# Mutating a minibinder against a bacterial PALP domain protein

The surface this binder covers is made mostly of loops and helices, with leucines, prolines and aromatic rings set among charged side chains. It belongs to a bacterial tryptophan synthase beta chain-like PALP domain-containing protein.

Target sequence: MTPLLRWGNAVLKLELFRPRGAVSDRAPPPADGAELTGNQALSFARHGGELALRGVVTHEMREALRLWGTRIKPRGEPWKPDPAVFARTVGAELVAQLLAPPLFVVCPAGDGAALLGIVSALRQRWPAVRGVTLVAAGEELPDLPRSADLPSEIERVAVTRADAAAARARVARELGLLAGHAGAAAAAWAHEHGGVAIVSGPGEREFTLDVSP

Starting binder, 94 residues: GEFDNIKFWSPEKGFKYDKKEYEKLKKLSLKELIEVAEKNAKYFTNQIFISLIDYDKLSEKEKKEAFEMYRKLAPVFVESYEEYLEKKAKEKKS

Computed backbone of the complex, before any changes:
Amino acid sequence: MTPLLRWGNAVLKLELFRPRGAVSDRAPPPADGAELTGNQALSFARHGGELALRGVVTHEMREALRLWGTRIKPRGEPWKPDPAVFARTVGAELVAQLLAPPLFVVCPAGDGAALLGIVSALRQRWPAVRGVTLVAAGEELPDLPRSADLPSEIERVAVTRADAAAARARVARELGLLAGHAGAAAAAWAHEHGGVAIVSGPGEREFTLDVSP
Amino acid sequence: GEFDNIKFWSPEKGFKYDKKEYEKLKKLSLKELIEVAEKNAKYFTNQIFISLIDYDKLSEKEKKEAFEMYRKLAPVFVESYEEYLEKKAKEKKS
Repeated sequence: MTPLLRWGNAVLKLELFRPRGAVSDRAPPPADGAELTGNQALSFARHGGELALRGVVTHEMREALRLWGTRIKPRGEPWKPDPAVFARTVGAELVAQLLAPPLFVVCPAGDGAALLGIVSALRQRWPAVRGVTLVAAGEELPDLPRSADLPSEIERVAVTRADAAAARARVARELGLLAGHAGAAAAAWAHEHGGVAIVSGPGEREFTLDVSP
Repeated sequence: GEFDNIKFWSPEKGFKYDKKEYEKLKKLSLKELIEVAEKNAKYFTNQIFISLIDYDKLSEKEKKEAFEMYRKLAPVFVESYEEYLEKKAKEKKS
């Protein structure tokens, strides 16, 4: 089980501790040539593999893909993982680890299937649990698109790049966690509002975003 | 030692992979990897550390040890990262 870390009113589920640093590690590999975000692609990167990329993909993510010997195709089929996979993995772990019902579960929209699975699993024990997703308010970031293809019951919260960057710096300094912008924004939202934040995507993959827009 | 100069990150150059050094690190035990990470904390990112361990296969004691090391490394690395940001801000002003 990946660890929990309490931060005030928040509980952080540290998917940073997956071998590839992301919640997508929980899912079975897609077919070669699948179209993935940068962090999803790194979950499935392997020598001689092929993947397509979508969304914001940083220099660091591309270097990591090269380290694992993965080739990048121009196009692919969007990856649509079954939320039940995440319900049985991350969700089941949270049901076992949490001592009290969380009011919210917050996850960036880039990992929407994980959010759905986790909310589903938690609601079996705690029916009042609410799902919250984060979208970009302007400039997109890794795992932080401007919109979410999720049920209307999932609350959307828009996050600016500046707020995500401040959250990332604060999480690093206060908690000793170097999270990506989207994961740090989820942590900061849960810190303010209470609940569980899914912290996925290593912060080392995003340094070029901190220097230049 | 063999790993005294691990430089996957520096405040001067940013992030840089060395594939040869990475492959050597993959052969280390958790204890050996922790020792390398401590020696190279400014240059040895959380991503590199986590990518080299199989966290799910660790015992509960080993998981706690790995988590504590991860939290030890991040403040040291954040200091190096802030140095990098300061240098990049100076470059933009000139």

All structures and outcomes here are computed, not measured. Each candidate is made from, and compared with, the best design so far, called the parent. Mutations are always in the binder.

## S51K

Does S51K make the binder hold the target more tightly or more loosely?

Prediction: Far more loosely. In the parent, S51 in helix 3 only grazes the target's P19 and W68. With lysine, the complex cannot be modelled reliably. A long, charged side chain may be hard to fit beside those rings. The parent stays.

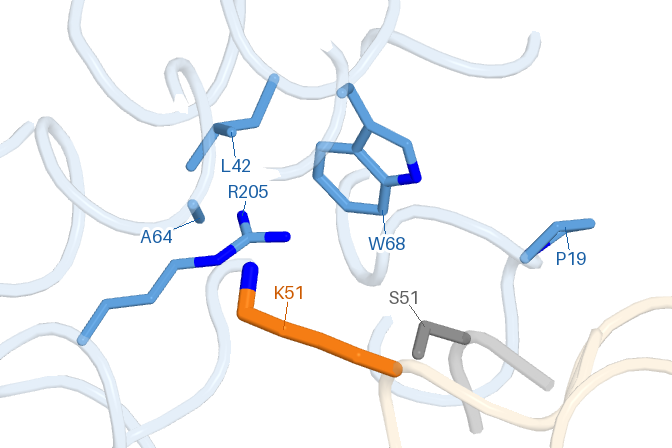
S51K laid onto the parent's pose, with the old side chain gray, the new one orange and target residues, including P19 and W68, blue. Dashes in these pictures mark polar contacts in a single prediction; the text counts only contacts that most of the models share.

## S51L

Is binding preserved, improved or reduced following S51L?

Prediction: Greatly reduced. Leucine might seem a natural partner for the target's P19 and W68, yet it too leaves the binder's placement uncertain. Since charged and nonpolar replacements both fare badly, lack of room is a plausible cause. The parent stays.

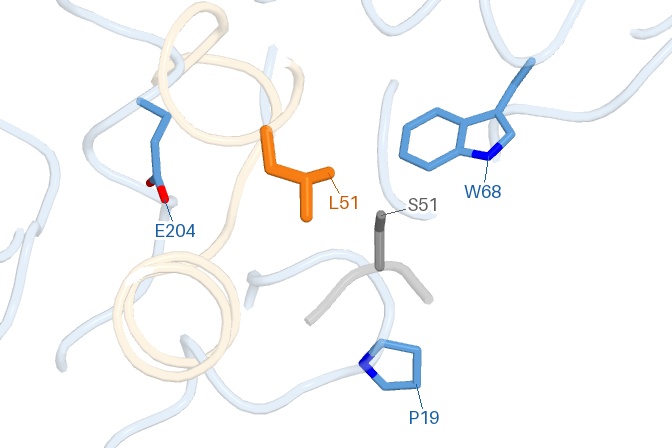
S51L laid onto the parent's pose, with target P19, W68 and E204.

## S51A, K63H and L85I

Do S51A, K63H and L85I together raise, lower or preserve binding?

Prediction: They lower it. In the parent's helix 4, K63 brushes the target's M1 and L85 rests against its D210 and V211. The candidate has no dependable model. Alanine removes the small S51's hydroxyl without adding bulk, but any of the mutations could be responsible. None is kept.

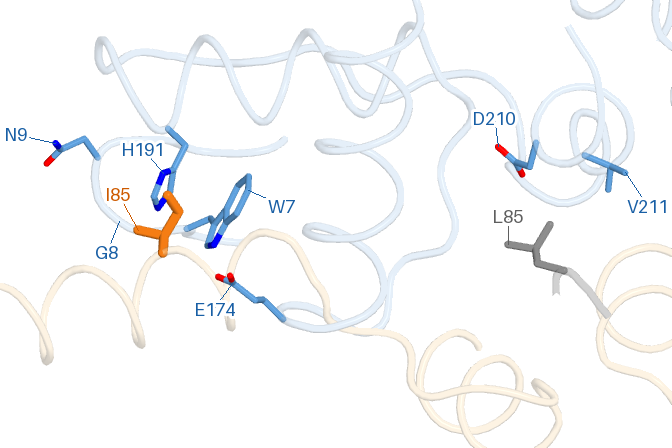
L85I laid onto the parent's pose, with target residues including D210 and V211.

## Y55E

Could Y55E give the binder a tighter hold?

Prediction: No, a much looser one. The loop residue Y55 lies against the target's P3 and F17, whereas the glutamate candidate finds no convincing placement. Trading an aromatic ring for a negative charge probably suits this nonpolar patch poorly. Tyrosine stays.

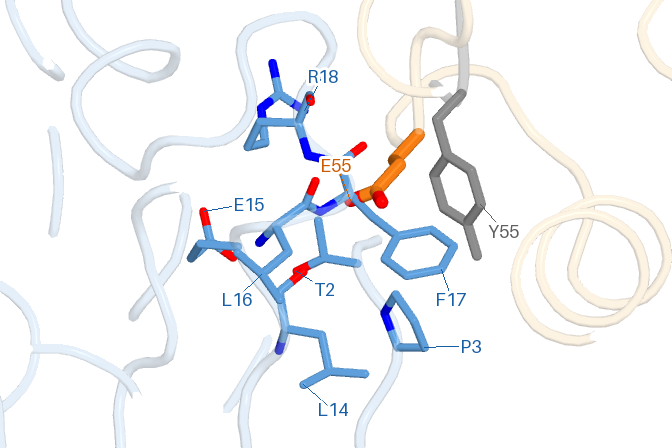
Y55E laid onto the parent's pose, with target residues including P3 and F17.

## F15L, Y55F and L85F

How do F15L, Y55F and L85F change binding?

Prediction: They erode it severely. The parent's F15, in a loop, lightly meets the target's H59, E60 and E63. The mutations shrink that side chain, strip the hydroxyl from Y55 beside target P3 and F17, and enlarge L85 beside target D210 and V211. The resulting model is unreliable, and their effects cannot be separated. The parent stays.

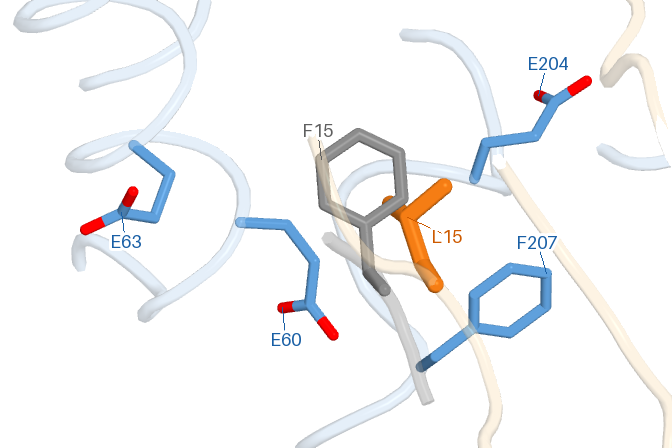
F15L with target E60, E63, E204 and F207.

## Y22M, Q47K and Y55L

With Y22M, Q47K and Y55L, is binding tighter or looser?

Prediction: Far looser. In the parent, Y22 in helix 1 contacts the target's L67. Q47 in helix 3 sits against target P202 and E204, with a backbone hydrogen bond to the latter. The candidate loses the rings at 22 and 55 and gains a charge at 47. Its arrangement is unresolved, so no single cause emerges. None is kept.

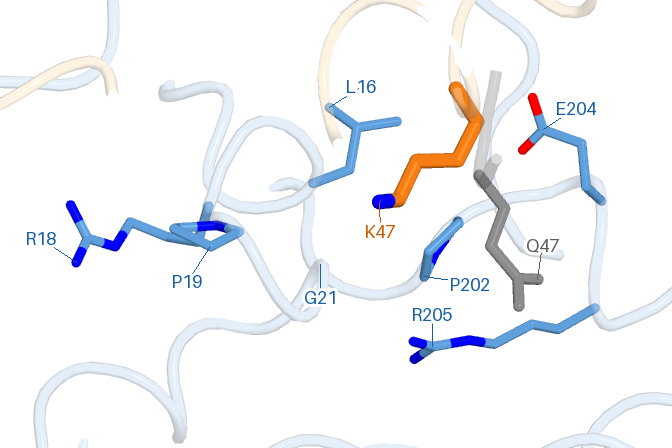
Q47K with target residues including P202 and E204.

## Y55W

Is binding preserved, improved or reduced following Y55W?

Prediction: Reduced. Tryptophan offers the target's P3 and F17 a larger aromatic surface, but yields no trustworthy complex. Every replacement of Y55, alone or in company, has lost ground, which suggests that tyrosine's particular shape and chemistry matter. It stays.

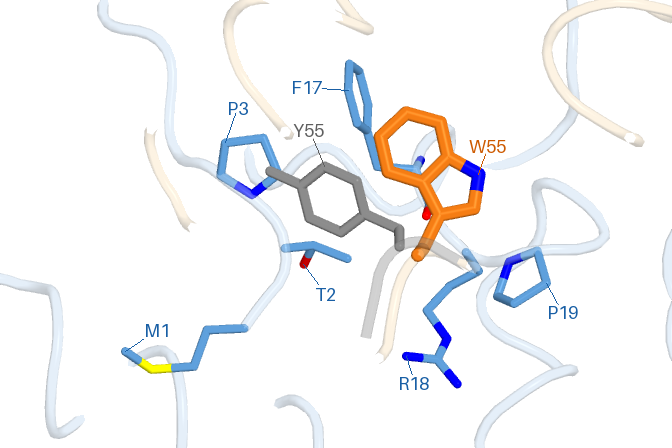
Y55W laid onto the parent's pose, with target residues including P3, F17 and R18.

## F67K

Does F67K raise, lower or preserve binding?

Prediction: It lowers it sharply. F67 in helix 4 nestles against the target's P3, L14 and F17. With lysine, the binder has no clear position. These nonpolar neighbours offer a charge no partner, which probably makes burying it costly. The parent stays.

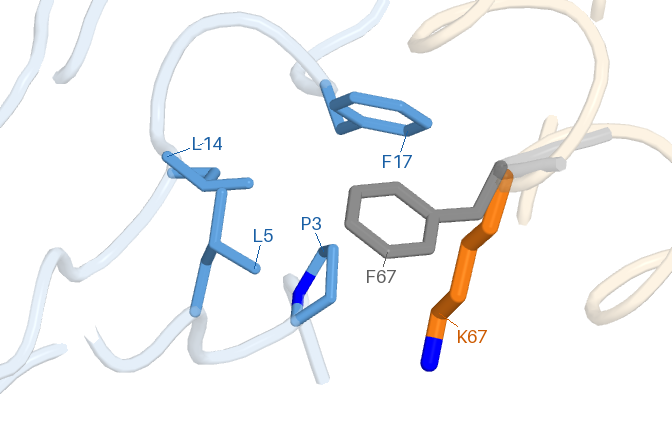
F67K laid onto the parent's pose, with target P3, L5, L14 and F17.

## F15Q

Could F15Q tighten the hold?

Prediction: No, it loosens it. F15 makes only glancing contact with the target's H59, E60 and E63, and glutamine could in principle hydrogen-bond to them. Instead the model becomes uncertain. The parent's slight contacts do not explain the loss. Phenylalanine stays.

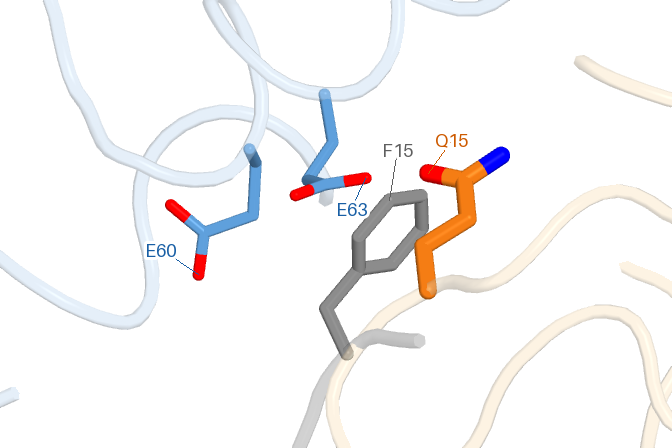
F15Q with target E60 and E63.

## K92L

How does K92L change binding?

Prediction: It leaves binding about as it is. K92, late in helix 4, skims the target's V211, S212 and P213. Leucine settles against V211, a reasonable nonpolar pairing, but this contact at the target's tail seems to add little. The mutation is not kept.

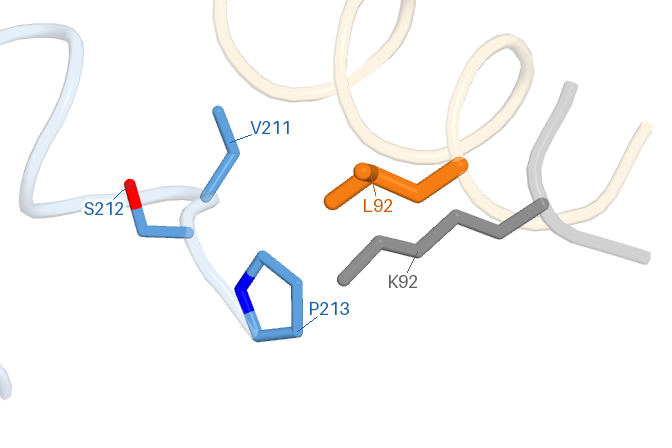
K92L with target V211, S212 and P213.

## F67M, L85K and K92R

Does the candidate with F67M, L85K and K92R bind more tightly or more loosely?

Prediction: More tightly. M67 keeps the contacts with the target's P3 and F17, though not L14. Methionine is flexible and, unlike lysine, uncharged, which may explain why the patch accepts it. K85 only brushes target D210 and V211, where leucine sat closer, while R92 comes to rest on target P213.

Elsewhere, the binder's T45 loses its contact with target E204, and N46 its backbone hydrogen bond to that residue. No mutation can take the credit alone. All three pass into the new parent.

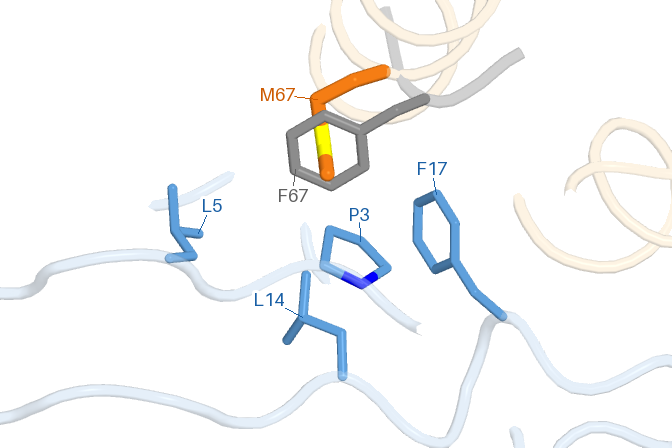
F67M with target P3, L5, L14 and F17.

## Q47R, D56L and A74I

Is binding preserved, improved or reduced following Q47R, D56L and A74I?

Prediction: Greatly reduced. In this parent, Q47 hydrogen-bonds to the backbone of target L16 and lies against P202 and E204. The loop residue D56 forms a salt bridge with target R18, and A74 in helix 4 touches target G176. Leucine cannot make that bridge, and arginine or isoleucine may crowd their sites, but with no reliable model these remain possibilities. None is kept.

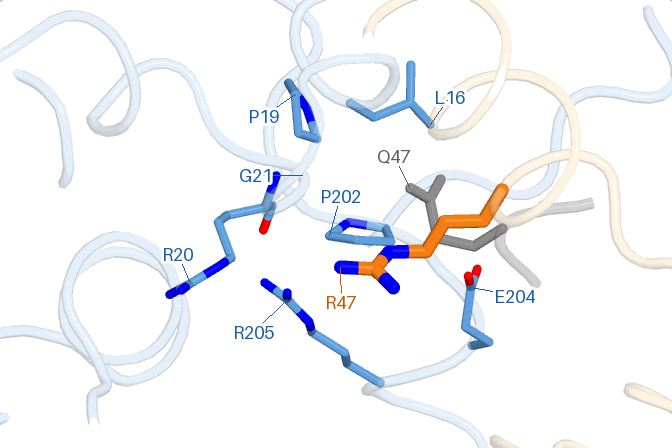
Q47R with target residues including L16, P202 and E204.

## I50M

Does I50M raise, lower or preserve binding?

Prediction: It lowers it. Both side chains reach the target's F17 from helix 3, but other contacts shift. The binder's Y17 gains target A64, and Y81 gains target L178 and a hydrogen bond to R168. Meanwhile Y55 leaves target F17, and R71 loses its hydrogen bond to the backbone of target L175. Branched isoleucine may seat the binder better than flexible methionine. It stays.

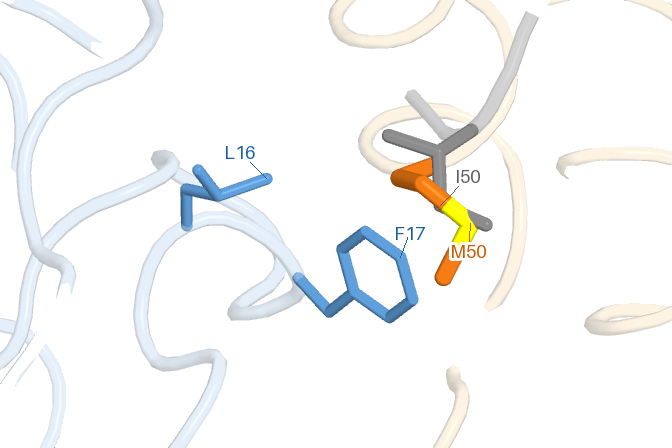
I50M with target L16 and F17.

## W9I

Could W9I give a tighter hold?

Prediction: No, a far looser one. W9, in a loop, leans on the target's F207, and the isoleucine candidate cannot be placed with confidence. The smaller side chain may fail to reach that ring, or to support the binder's own loop. Tryptophan stays.

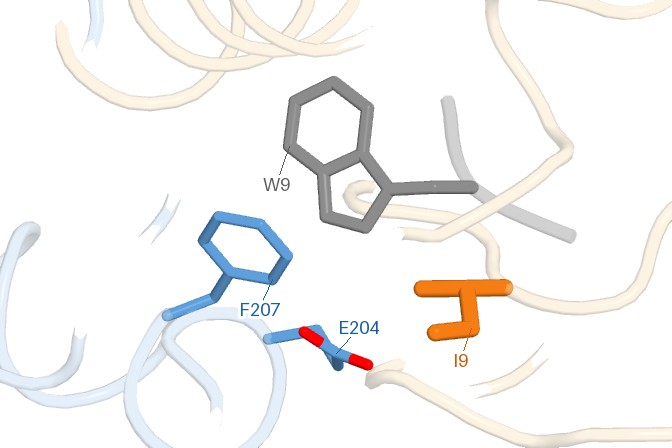
W9I with target E204 and F207.

## N46P

How does N46P change binding?

Prediction: It boosts it. In the parent, N46 in helix 3 hydrogen-bonds to the backbone of target G176. Proline gives that up and lies against target L178. Its nonpolar ring suits leucine, and its rigidity may steady the start of the helix.

The binder's Y22 gains target W68, while Q47 and Y70 gain hydrogen bonds to the backbone of target P19 and L178, respectively. Contacts of W9 with target F207, V78 with A172 and Y84 with V211 disappear, so the benefit may come from a broader resettling. This candidate becomes the parent.

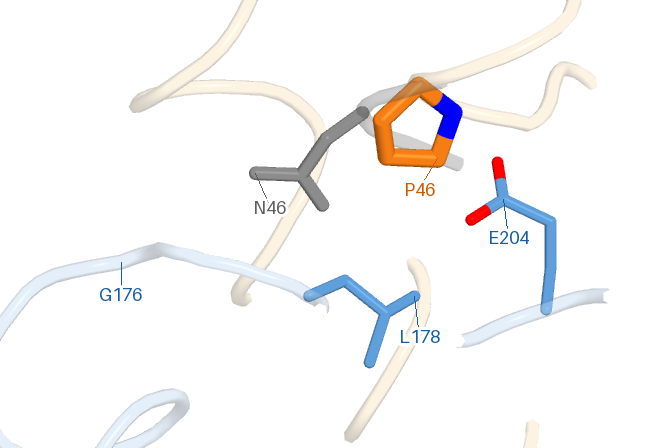
N46P with target G176, L178 and E204.

## R71Q

Does R71Q make binding tighter or looser?

Prediction: Tighter. R71 in helix 4 hydrogen-bonds to the backbone of target L175. Glutamine keeps that bond and also sits against target G176. A backbone partner needs no charge, and the shorter side chain may fit more snugly.

The binder's F15 gains target R205, and Y17 meets target W68 as Y22 leaves it. The hydrogen bond to the backbone of target M1 passes from D56 to K63. The mutation is kept.

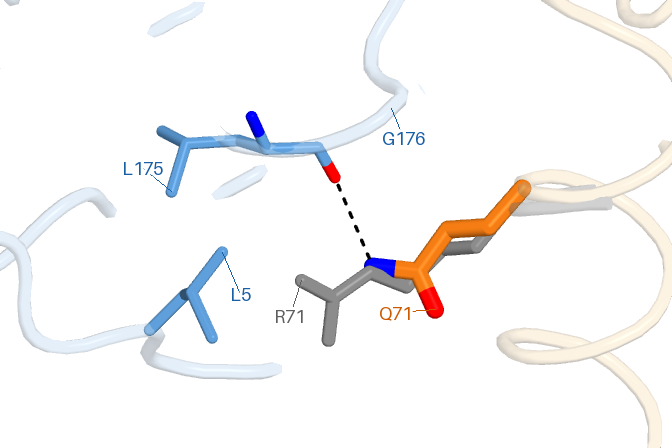
R71Q with target L5, L175 and G176.

## What this target wants from a binder

The best design carries N46P, F67M, R71Q, L85K and K92R. It is predicted to bind far better than the starting binder, with a confidently modelled interface.

Final sequence: GEFDNIKFWSPEKGFKYDKKEYEKLKKLSLKELIEVAEKNAKYFTPQIFISLIDYDKLSEKEKKEAMEMYQKLAPVFVESYEEYKEKKAKERKS

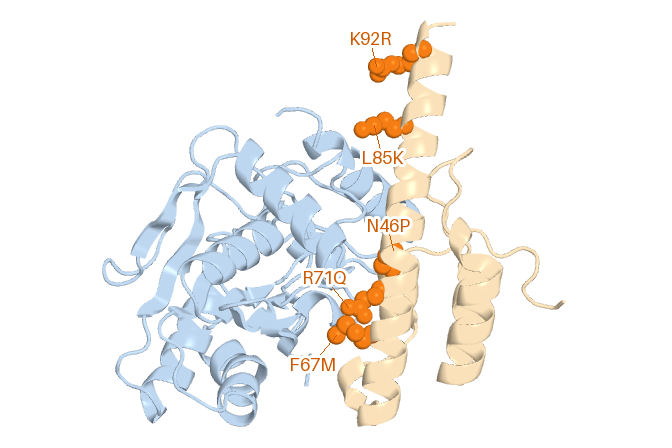
The whole final complex, with the target pale blue, the binder pale orange and side chains that differ from the start as orange spheres.

The predictions favor nonpolar cover for the patch formed by the target's P3, L14 and F17. The binder's I50, Y55, M67 and Y70 all meet F17, and in the final model M67 reaches L14 as well. Isoleucine is preferred at 50, tyrosine at 55, and an uncharged, hydrophobic side chain at 67.

They also favor close contact with the target's L175 to L178 stretch, through proline at 46 and backbone hydrogen bonds from Y70 and Q71. Binder aromatics cover further ground: F15 meets target E60, E204 and R205, Y17 meets L67 and W68, and F77 and Y81 meet F207. T45 and Q47 hydrogen-bond to target E204, and D56 pairs with target R18 despite the like charge of E93 nearby, although these polar residues are never tested alone.

The predictions argue against charge at 55 or 67, bulk at 51, glutamine at 15 and isoleucine at 9, even though W9 makes no notable target contact in the final model. Extra nonpolar contact from position 92 to the target's tail brings no expected gain.